Side-chain replacements in a nanobody against a Bacillota SRPBCC protein

The target is an SRPBCC domain-containing protein from Bacillota, possibly one domain of a longer chain.

Target sequence: MYKDINLNIHYSSPEEIWHKINEVYKSMPYWAGNDNEVKWIGKDVDLWASVEPSGIQIAGIMPDYIWNEWYSSLRHKLTESLGYEIGEPEEGYAFKYWG

The site includes target loop residues Tyr11 and Pro53, strand residues Val51 and Glu52, a helix bearing Trp18 and Asn22, and the C-terminal Trp98 and Gly99.

Starting nanobody (VHH): QVQLVESGGGLVQAGASLRLSCAASGSISSGGDNFFGWYRQAPGKQRELVAAISYGSGRTNYADSVKGRFTISRDRAKNMVYLQMNSLKPEDTAVYYCNFARLYGFRWTQSWGQGTQVTVSS

A model of the two together, with the target as the first chain:
Amino acid sequence: MYKDINLNIHYSSPEEIWHKINEVYKSMPYWAGNDNEVKWIGKDVDLWASVEPSGIQIAGIMPDYIWNEWYSSLRHKLTESLGYEIGEPEEGYAFKYWG
Amino acid sequence: QVQLVESGGGLVQAGASLRLSCAASGSISSGGDNFFGWYRQAPGKQRELVAAISYGSGRTNYADSVKGRFTISRDRAKNMVYLQMNSLKPEDTAVYYCNFARLYGFRWTQSWGQGTQVTVSS
């Protein structure tokens, strides 16, 4: 199943926020990235992350059952690490850092 | 090291249009994420981001106060970034700054232009 979501994390966020995001990314199941690439690879799993003006993008392929748990865990870890509620802006999650 | 020079500001009446230009010089690395943004600052107010564009993808985002009126665009061949401002209001009066930001890994850097004044009379 294709996934394509954005999170309420703006590219202008302070550098310390980016360090925290990187640590959360590395802690997620299927982590297969490195210093230059954010990706999660496993059986039927091929996700990547990028940064867009509308927020962090996470996109790729993951079965819905695995996604539901994986994405919930990602949001929880980011929320705890960054200190504000993380989710999709289209669902009403406000950016803390904007500009 | 990206250097930015804005132009196109001026005095216009409410309802008019104005196009700002930002000329970028220096090296823009192909690696990482590169963003241009237009910020504005009115007297006594904090600087605010009004429009941003990813230099690579061309995807954009806007502040709510300018959506539907302002359009950011880029010309990668000329290293130019533009802000088309339509239906201008007195509230749009500010110094407008071009900004370049680069995110590579977890390092974030930025450069600013000197600004161009936009004044919208009622």
């Amino acid at each position: 199943m294709y996934k394509d979501i954005n999170l309420n994390i703006h590219y202008s966020s302070p550098e310390e926020i980016w360090h925290k995001i990187n640590e959360v990314y590395k802690s997620m199941p299927y982590w297969a990235g490195n210093d230059n690439e954010v990706k999660w690879i496993g059986k039927d799993v091929d996700l990547w992350a990028s940064v867009e003006p509308s927020g962090i993008q996470i996109a790729g392929i993951m079965p819905d059952y695995i996604w539901n748990e994986w994405y919930s865990s990602l949001r929880h870890k980011l929320t705890e690490s960054l200190g504000y509620e993380i989710g999709e802006p289209e669902e009403g999650y406000a950016f803390k850092y904007w500009g | 090291q990206v250097q930015l020079v804005e132009s196109g500001g001026g005095l216009v009446q409410a309802g008019a249009s104005l196009r700002l230009s930002c000329a970028a010089s220096g090296s823009i690395s192909s690696g990482g994420d590169n963003f241009f943004g237009w910020y504005r600052q009115a007297p006594g107010k904090q600087r605010e981001l009004v429009a941003a564009i990813s230099y690579g993808s061309g995807r954009t985002n806007y502040a709510d106060s300018v959506k539907g009126r302002f359009t950011i665009s880029r010309d990668r061949a000329k290293n130019m970034v533009y802000l088309q401002m339509n239906s201008l209001k007195p509230e749009d009066t500010a110094v407008y700054y071009c900004n370049f930001a680069r995110l590579y890994g977890f390092r974030w850097t930025q450069s600013w232009g000197q600004g161009t004044q936009v004044t919208v009379s009622s």

All structures are computed, and every effect on binding is judged from a predicted interface rather than measured. Numbering runs sequentially along each chain and follows no antibody scheme. Target residues are labelled as such, and all others belong to the nanobody. Each mutant is compared with the baseline, the best design so far.

1. p.Phe35Trp is predicted to be severely damaging. In CDR1, Phe35 sits against target Tyr11, Val51, Glu52 and Pro53. With tryptophan the nanobody cannot be placed reliably, which suggests that the larger ring does not fit this space.

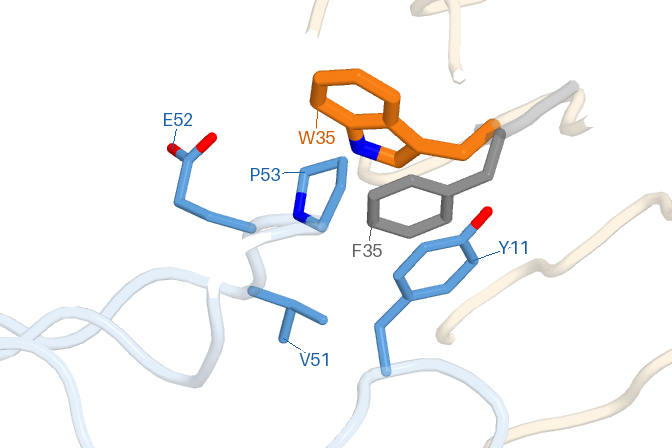
p.Phe35Trp, with the old side chain gray, the new one orange, and target Tyr11, Val51, Glu52 and Pro53 blue. Only one of the repeated predictions is pictured each time, with dashes for its possible hydrogen bonds; the text follows the consensus of the predictions, so the two can differ.

2. With p.Asn61Thr + p.Ala101Ser, predicted binding is greatly reduced. Asn61 in CDR2 originally meets target Pro53, and Ala101 in CDR3 meets target Tyr11. The mutant yields no dependable arrangement of the complex, so contacts cannot show whether the branched threonine or the more polar serine is responsible.

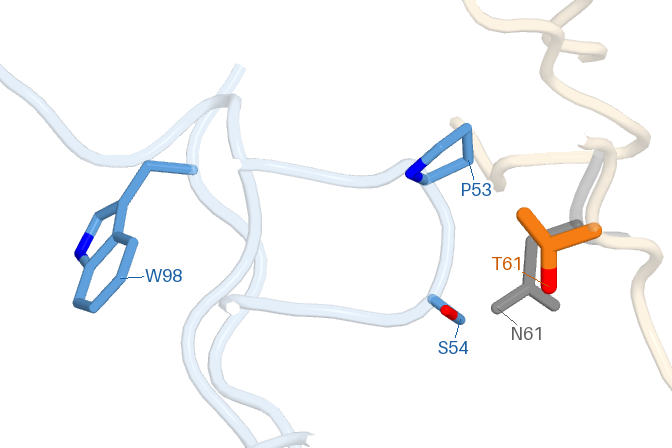
p.Asn61Thr beside target Pro53, Ser54 and Trp98.

3. p.Ser54Asn is predicted to be advantageous. Serine at this CDR2 position simply rests against target Pro53. Asparagine keeps that contact and adds hydrogen bonds to target Glu52 and the backbone of target Val51, probably because its amide reaches farther than a hydroxyl. This mutant becomes the baseline.

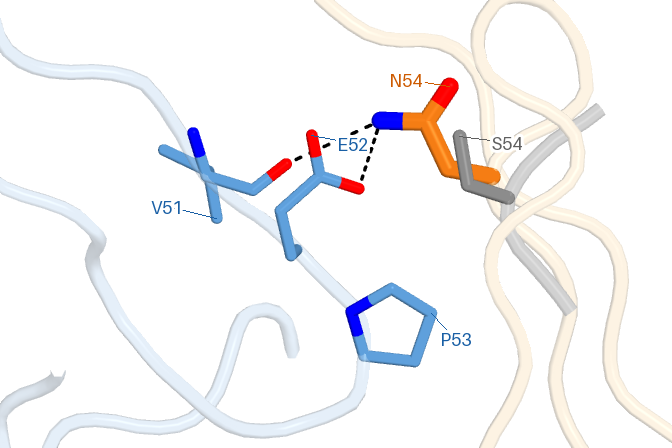
p.Ser54Asn with target Val51, Glu52 and Pro53.

4. p.Phe35Leu + p.Asn61Leu reduces predicted binding. Leu35 touches the same four target residues as phenylalanine, while Leu61 keeps target Pro53 but loses target Ser54. Elsewhere, Asp33 gains contacts, while others with the target's C-terminus disappear. Removing the polar amide at 61 may be the cost, though neither replacement is isolated.

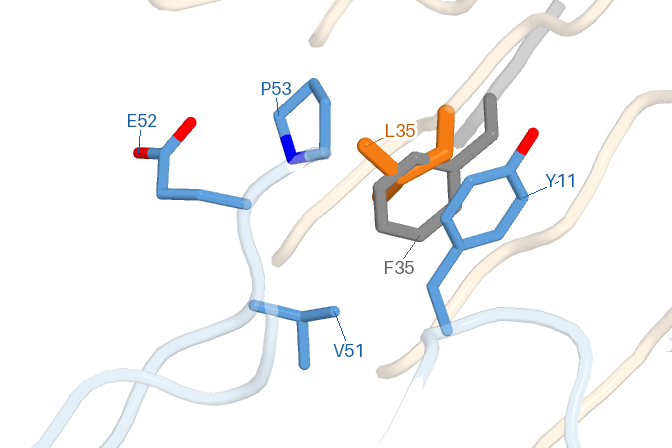
p.Phe35Leu among target Tyr11, Val51, Glu52 and Pro53.

5. For p.Phe35Ile + p.Ala101Val, predicted binding is improved, and both replacements are kept. Ile35 retains only target Tyr11 and Val51, while Val101 offers target Tyr11 a larger hydrophobic group than alanine. Asp33 gains packing on target Ser50 and Val51 and a hydrogen bond to the latter's backbone, but it does so in mutant 4 too. Redistributing bulk around the target tyrosine may therefore be the better explanation.

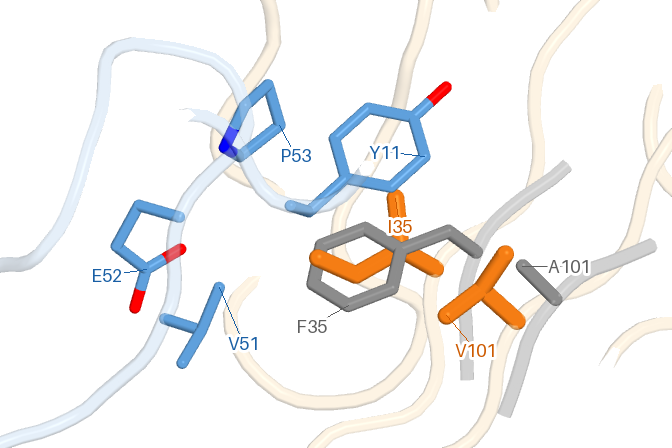
p.Phe35Ile + p.Ala101Val with target Tyr11, Val51, Glu52 and Pro53.

6. The pair p.Gly37Asn + p.Leu103Phe is predicted to be damaging. Asn37 in CDR1 hydrogen-bonds to target Tyr11, which glycine only grazes, and Phe103 in CDR3 adds that tyrosine to leucine's contacts with target Trp18 and Val51. However, Tyr39 and Ala52 lose their interactions with target Tyr11, so the added bulk may displace existing partners.

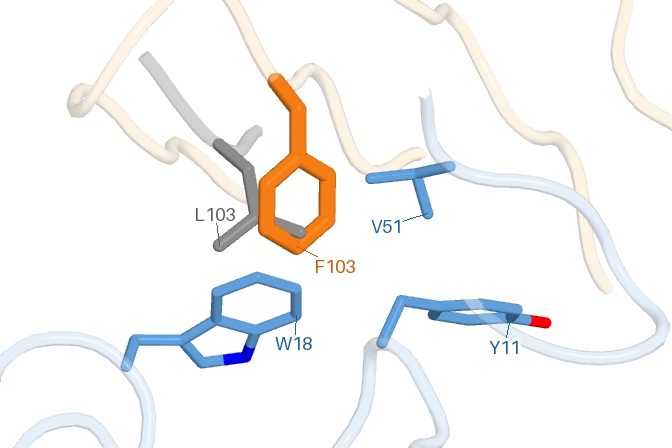
p.Leu103Phe near target Tyr11, Trp18 and Val51.

7. p.Trp108Lys improves predicted binding and joins the baseline. The CDR3 tryptophan hydrogen-bonds to the backbone of target Tyr11 and lies against target Glu15 and Trp18. Lysine preserves that packing, bonds instead to the backbones of target Ser12 and Ser13, and uses its own backbone to bond to target Glu15. A flexible chain ending in an amine seems well suited to this junction of loop and helix.

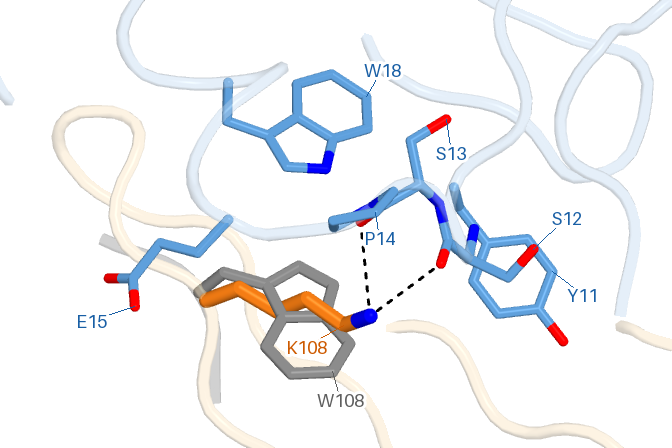
p.Trp108Lys alongside target Tyr11, Ser12, Ser13, Glu15 and Trp18.

8. p.Ile53Leu is predicted to be tolerated. Either isomer makes only glancing contact with target Pro53, so rearranging this CDR2 side chain probably alters little at the interface. The baseline keeps isoleucine.

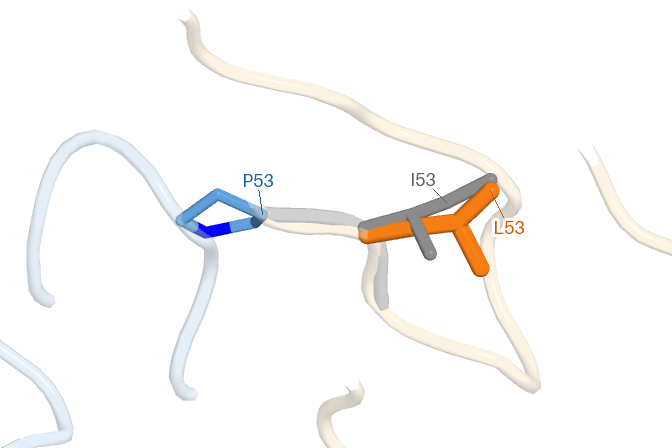
p.Ile53Leu and target Pro53.

9. With p.Gly37Gln + p.Ser57Ala, predicted binding is sharply reduced. Gln37 gains a hydrogen bond to target Tyr11 while framework Tyr39 loses its own, echoing mutant 6. In CDR2, alanine lacks the hydroxyl through which Ser57 bonds to target Glu52. Crowding at 37, the missing hydroxyl, or both could account for the result.

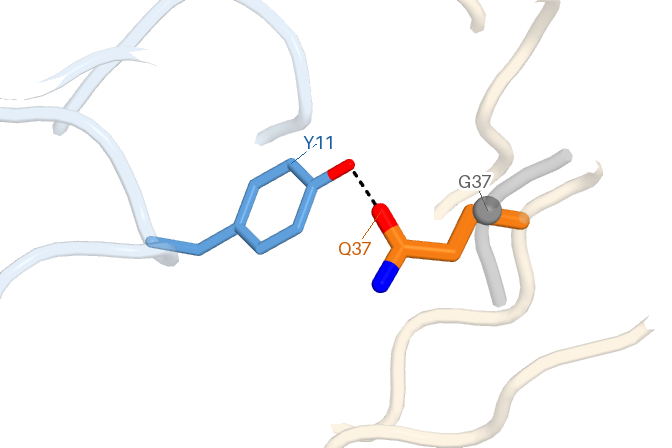
p.Gly37Gln next to target Tyr11.

10. p.Gly32His + p.Phe106Leu is predicted to be damaging. Gly32 in CDR1 brushes target Asn36, whereas histidine finds no lasting partner. In CDR3, Leu106 keeps target Asn22 but exchanges target Tyr25 and Val38 for target Trp18. Lys108 also loses its hold on target Glu15, hinting at an unfavorable shift of the loop.

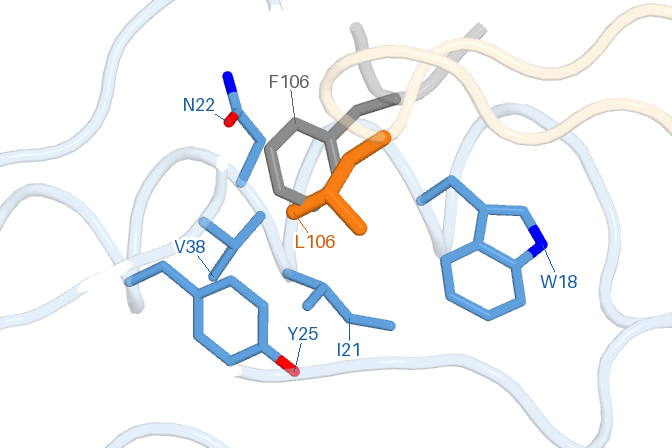
p.Phe106Leu with target Trp18, Asn22, Tyr25 and Val38.

11. p.Asp33His + p.Ile53Val leaves predicted binding essentially unchanged, and neither replacement is kept. His33 in CDR1 still lies against target Ser50 and Val51. It removes a negative charge near target Glu52 but gives up the hydrogen bond to the target Val51 backbone, and these effects may cancel. Val53, like isoleucine, hardly reaches target Pro53.

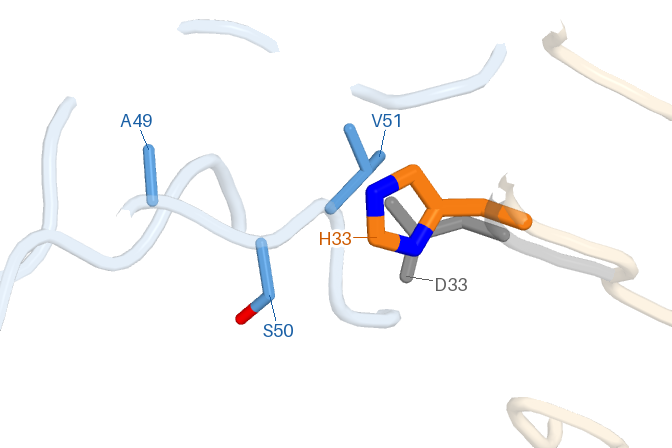
p.Asp33His beside target Ala49, Ser50 and Val51.

12. The replacement p.Ser57Thr is predicted to be tolerated. Threonine preserves the hydrogen bond to target Glu52 and adds packing against it. Its extra methyl group brings no evident benefit, so serine stays.

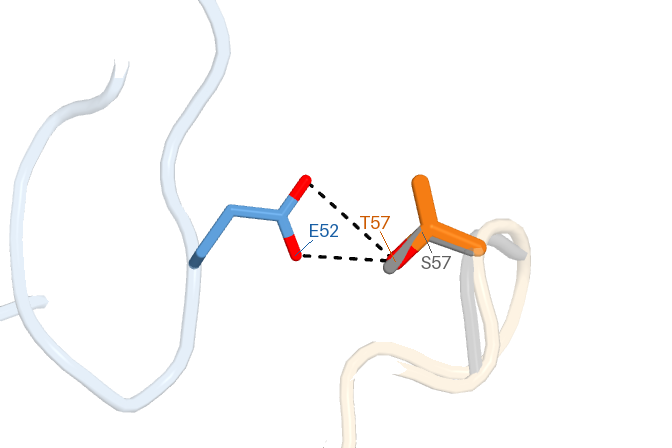
p.Ser57Thr and target Glu52.

13. With p.Ser57Lys, predicted binding is about the same, and the baseline stands. Lysine might be expected to pair with target Glu52, but it loses serine's hydrogen bond there and settles against target Ser50. A nearby opposite charge does not guarantee a salt bridge.

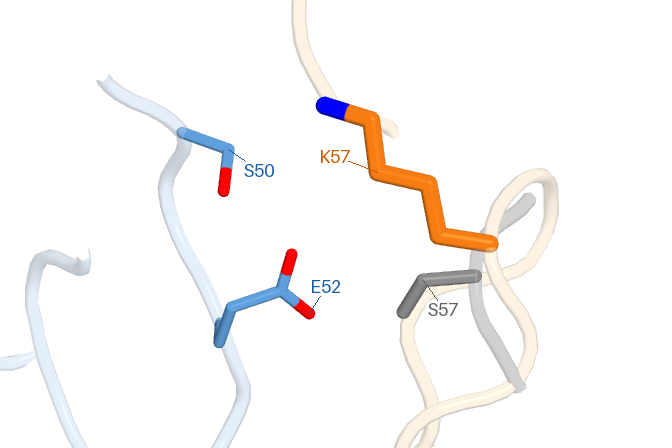
p.Ser57Lys with target Ser50 and Glu52.

14. p.Ile35Leu + p.Phe106Gly is predicted to be advantageous and becomes the baseline. Leu35 keeps target Tyr11 and trades target Val51 for target Pro53. Position 106 gives up its ring contacts with target Asn22, Tyr25 and Val38 for a main-chain hydrogen bond with the backbone of target His19, while Arg107 gains a salt bridge to target Asp35. Glycine may let CDR3 adopt a better-fitting shape, although its contribution cannot be separated from that of Leu35.

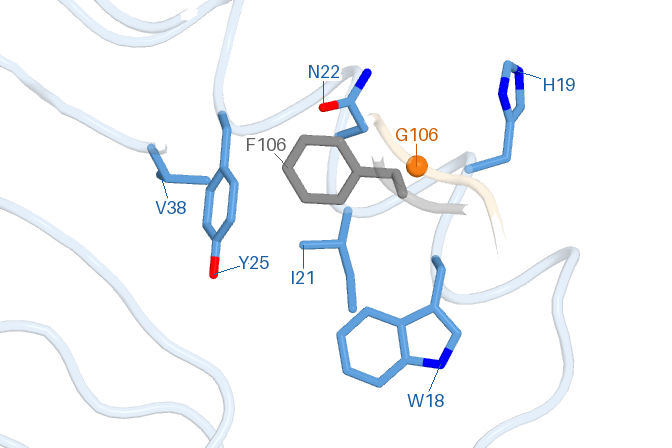
p.Phe106Gly near target Trp18, His19, Asn22, Tyr25 and Val38.

15. p.Leu35Phe + p.Lys108Tyr strongly reduces predicted binding. Phe35 adds target Val51 and Glu52 to leucine's contacts, but Gly32 loses its backbone bond with target Asn36. Tyr108 still lies against target Glu15 and Trp18 yet makes none of lysine's hydrogen bonds. Aromatic packing apparently fails to compensate for the lost polar contacts.

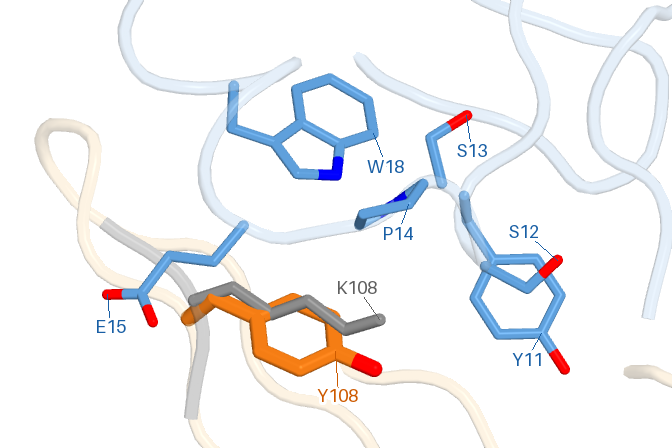
p.Lys108Tyr alongside target Ser12, Ser13, Glu15 and Trp18.

16. p.Asn54Leu + p.Gly105Ile is predicted to be highly damaging. Leu54 retains target Pro53 but cannot reproduce the amide's hydrogen bonds to target Val51 and Glu52. In CDR3, Ile105 merely touches target Asp35, where glycine bonds backbone to backbone. New salt bridges, from Arg59 to target Glu52 and from Arg107 to target Glu15, seem insufficient to offset these losses.

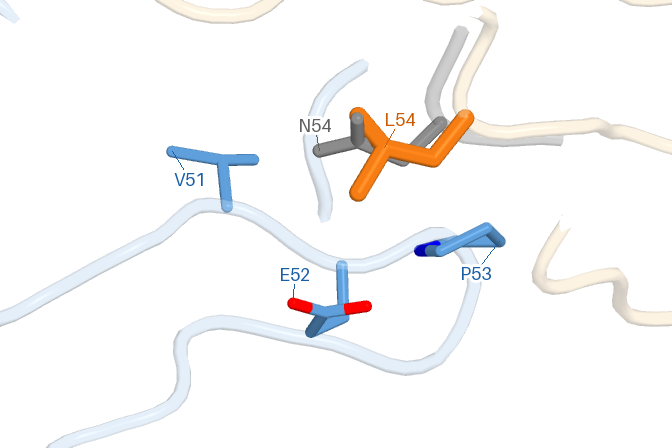
p.Asn54Leu with target Val51, Glu52 and Pro53.

17. p.Ser57Lys, now made on the baseline from mutant 14, is predicted to be tolerated. Lysine again exchanges the hydrogen bond to target Glu52 for contact with target Ser50, apparently an even trade, and it is not carried forward.

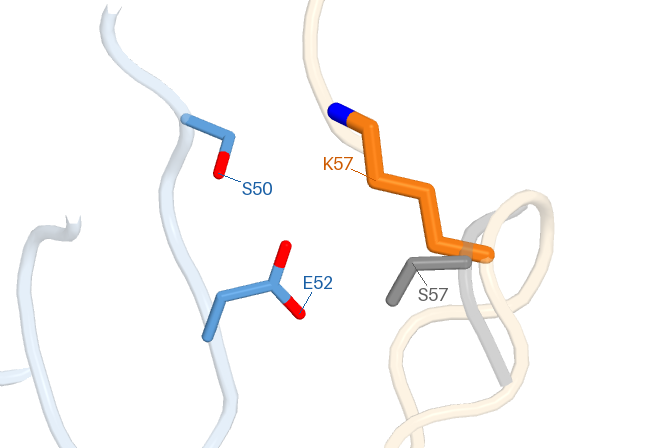
p.Ser57Lys beside target Ser50 and Glu52.

The best design is mutant 14, which carries p.Phe35Leu + p.Ser54Asn + p.Ala101Val + p.Phe106Gly + p.Trp108Lys relative to the start. Its predicted binding is greatly improved, and its interface is modelled with confidence.

Final sequence: QVQLVESGGGLVQAGASLRLSCAASGSISSGGDNLFGWYRQAPGKQRELVAAINYGSGRTNYADSVKGRFTISRDRAKNMVYLQMNSLKPEDTAVYYCNFVRLYGGRKTQSWGQGTQVTVSS

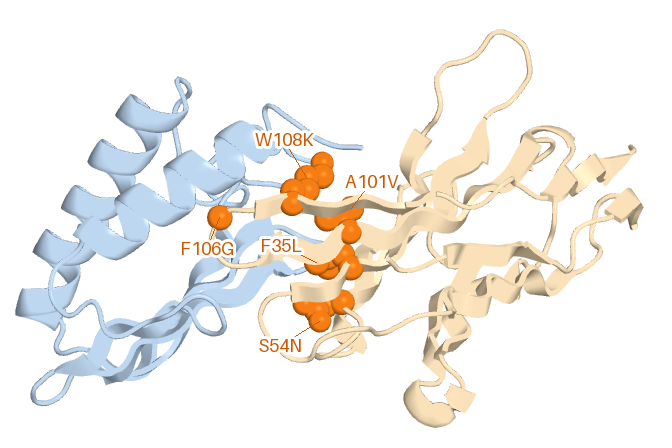
The whole final complex, with the target pale blue, the nanobody pale orange, and side chains that differ from the start as orange spheres.

Around target Tyr11, the predictions favor medium-sized aliphatic side chains: Leu35, Val101 and Leu103, supported by Leu49 and Ala52. Around this hydrophobic patch they favor polar groups that reach the target backbone. The clearest cases, each isolated by a single replacement, are the Asn54 amide at target Val51 and Glu52, and Lys108 at target Ser12 and Ser13. Paired replacements suggest keeping glycine at 105 and 106, whose backbones bond to target Asp35 and His19, with Arg107 supplying a salt bridge nearby.

Positions 53 and 57 accept some variation without predicted gain. The firmest thing to avoid is tryptophan at 35. With less certainty, because they appear only in pairs, the predictions also disfavor amide side chains at 37, replacement of Asn61, and hydrophobic or aromatic residues that remove the hydrogen bonds at 54, 105 or 108.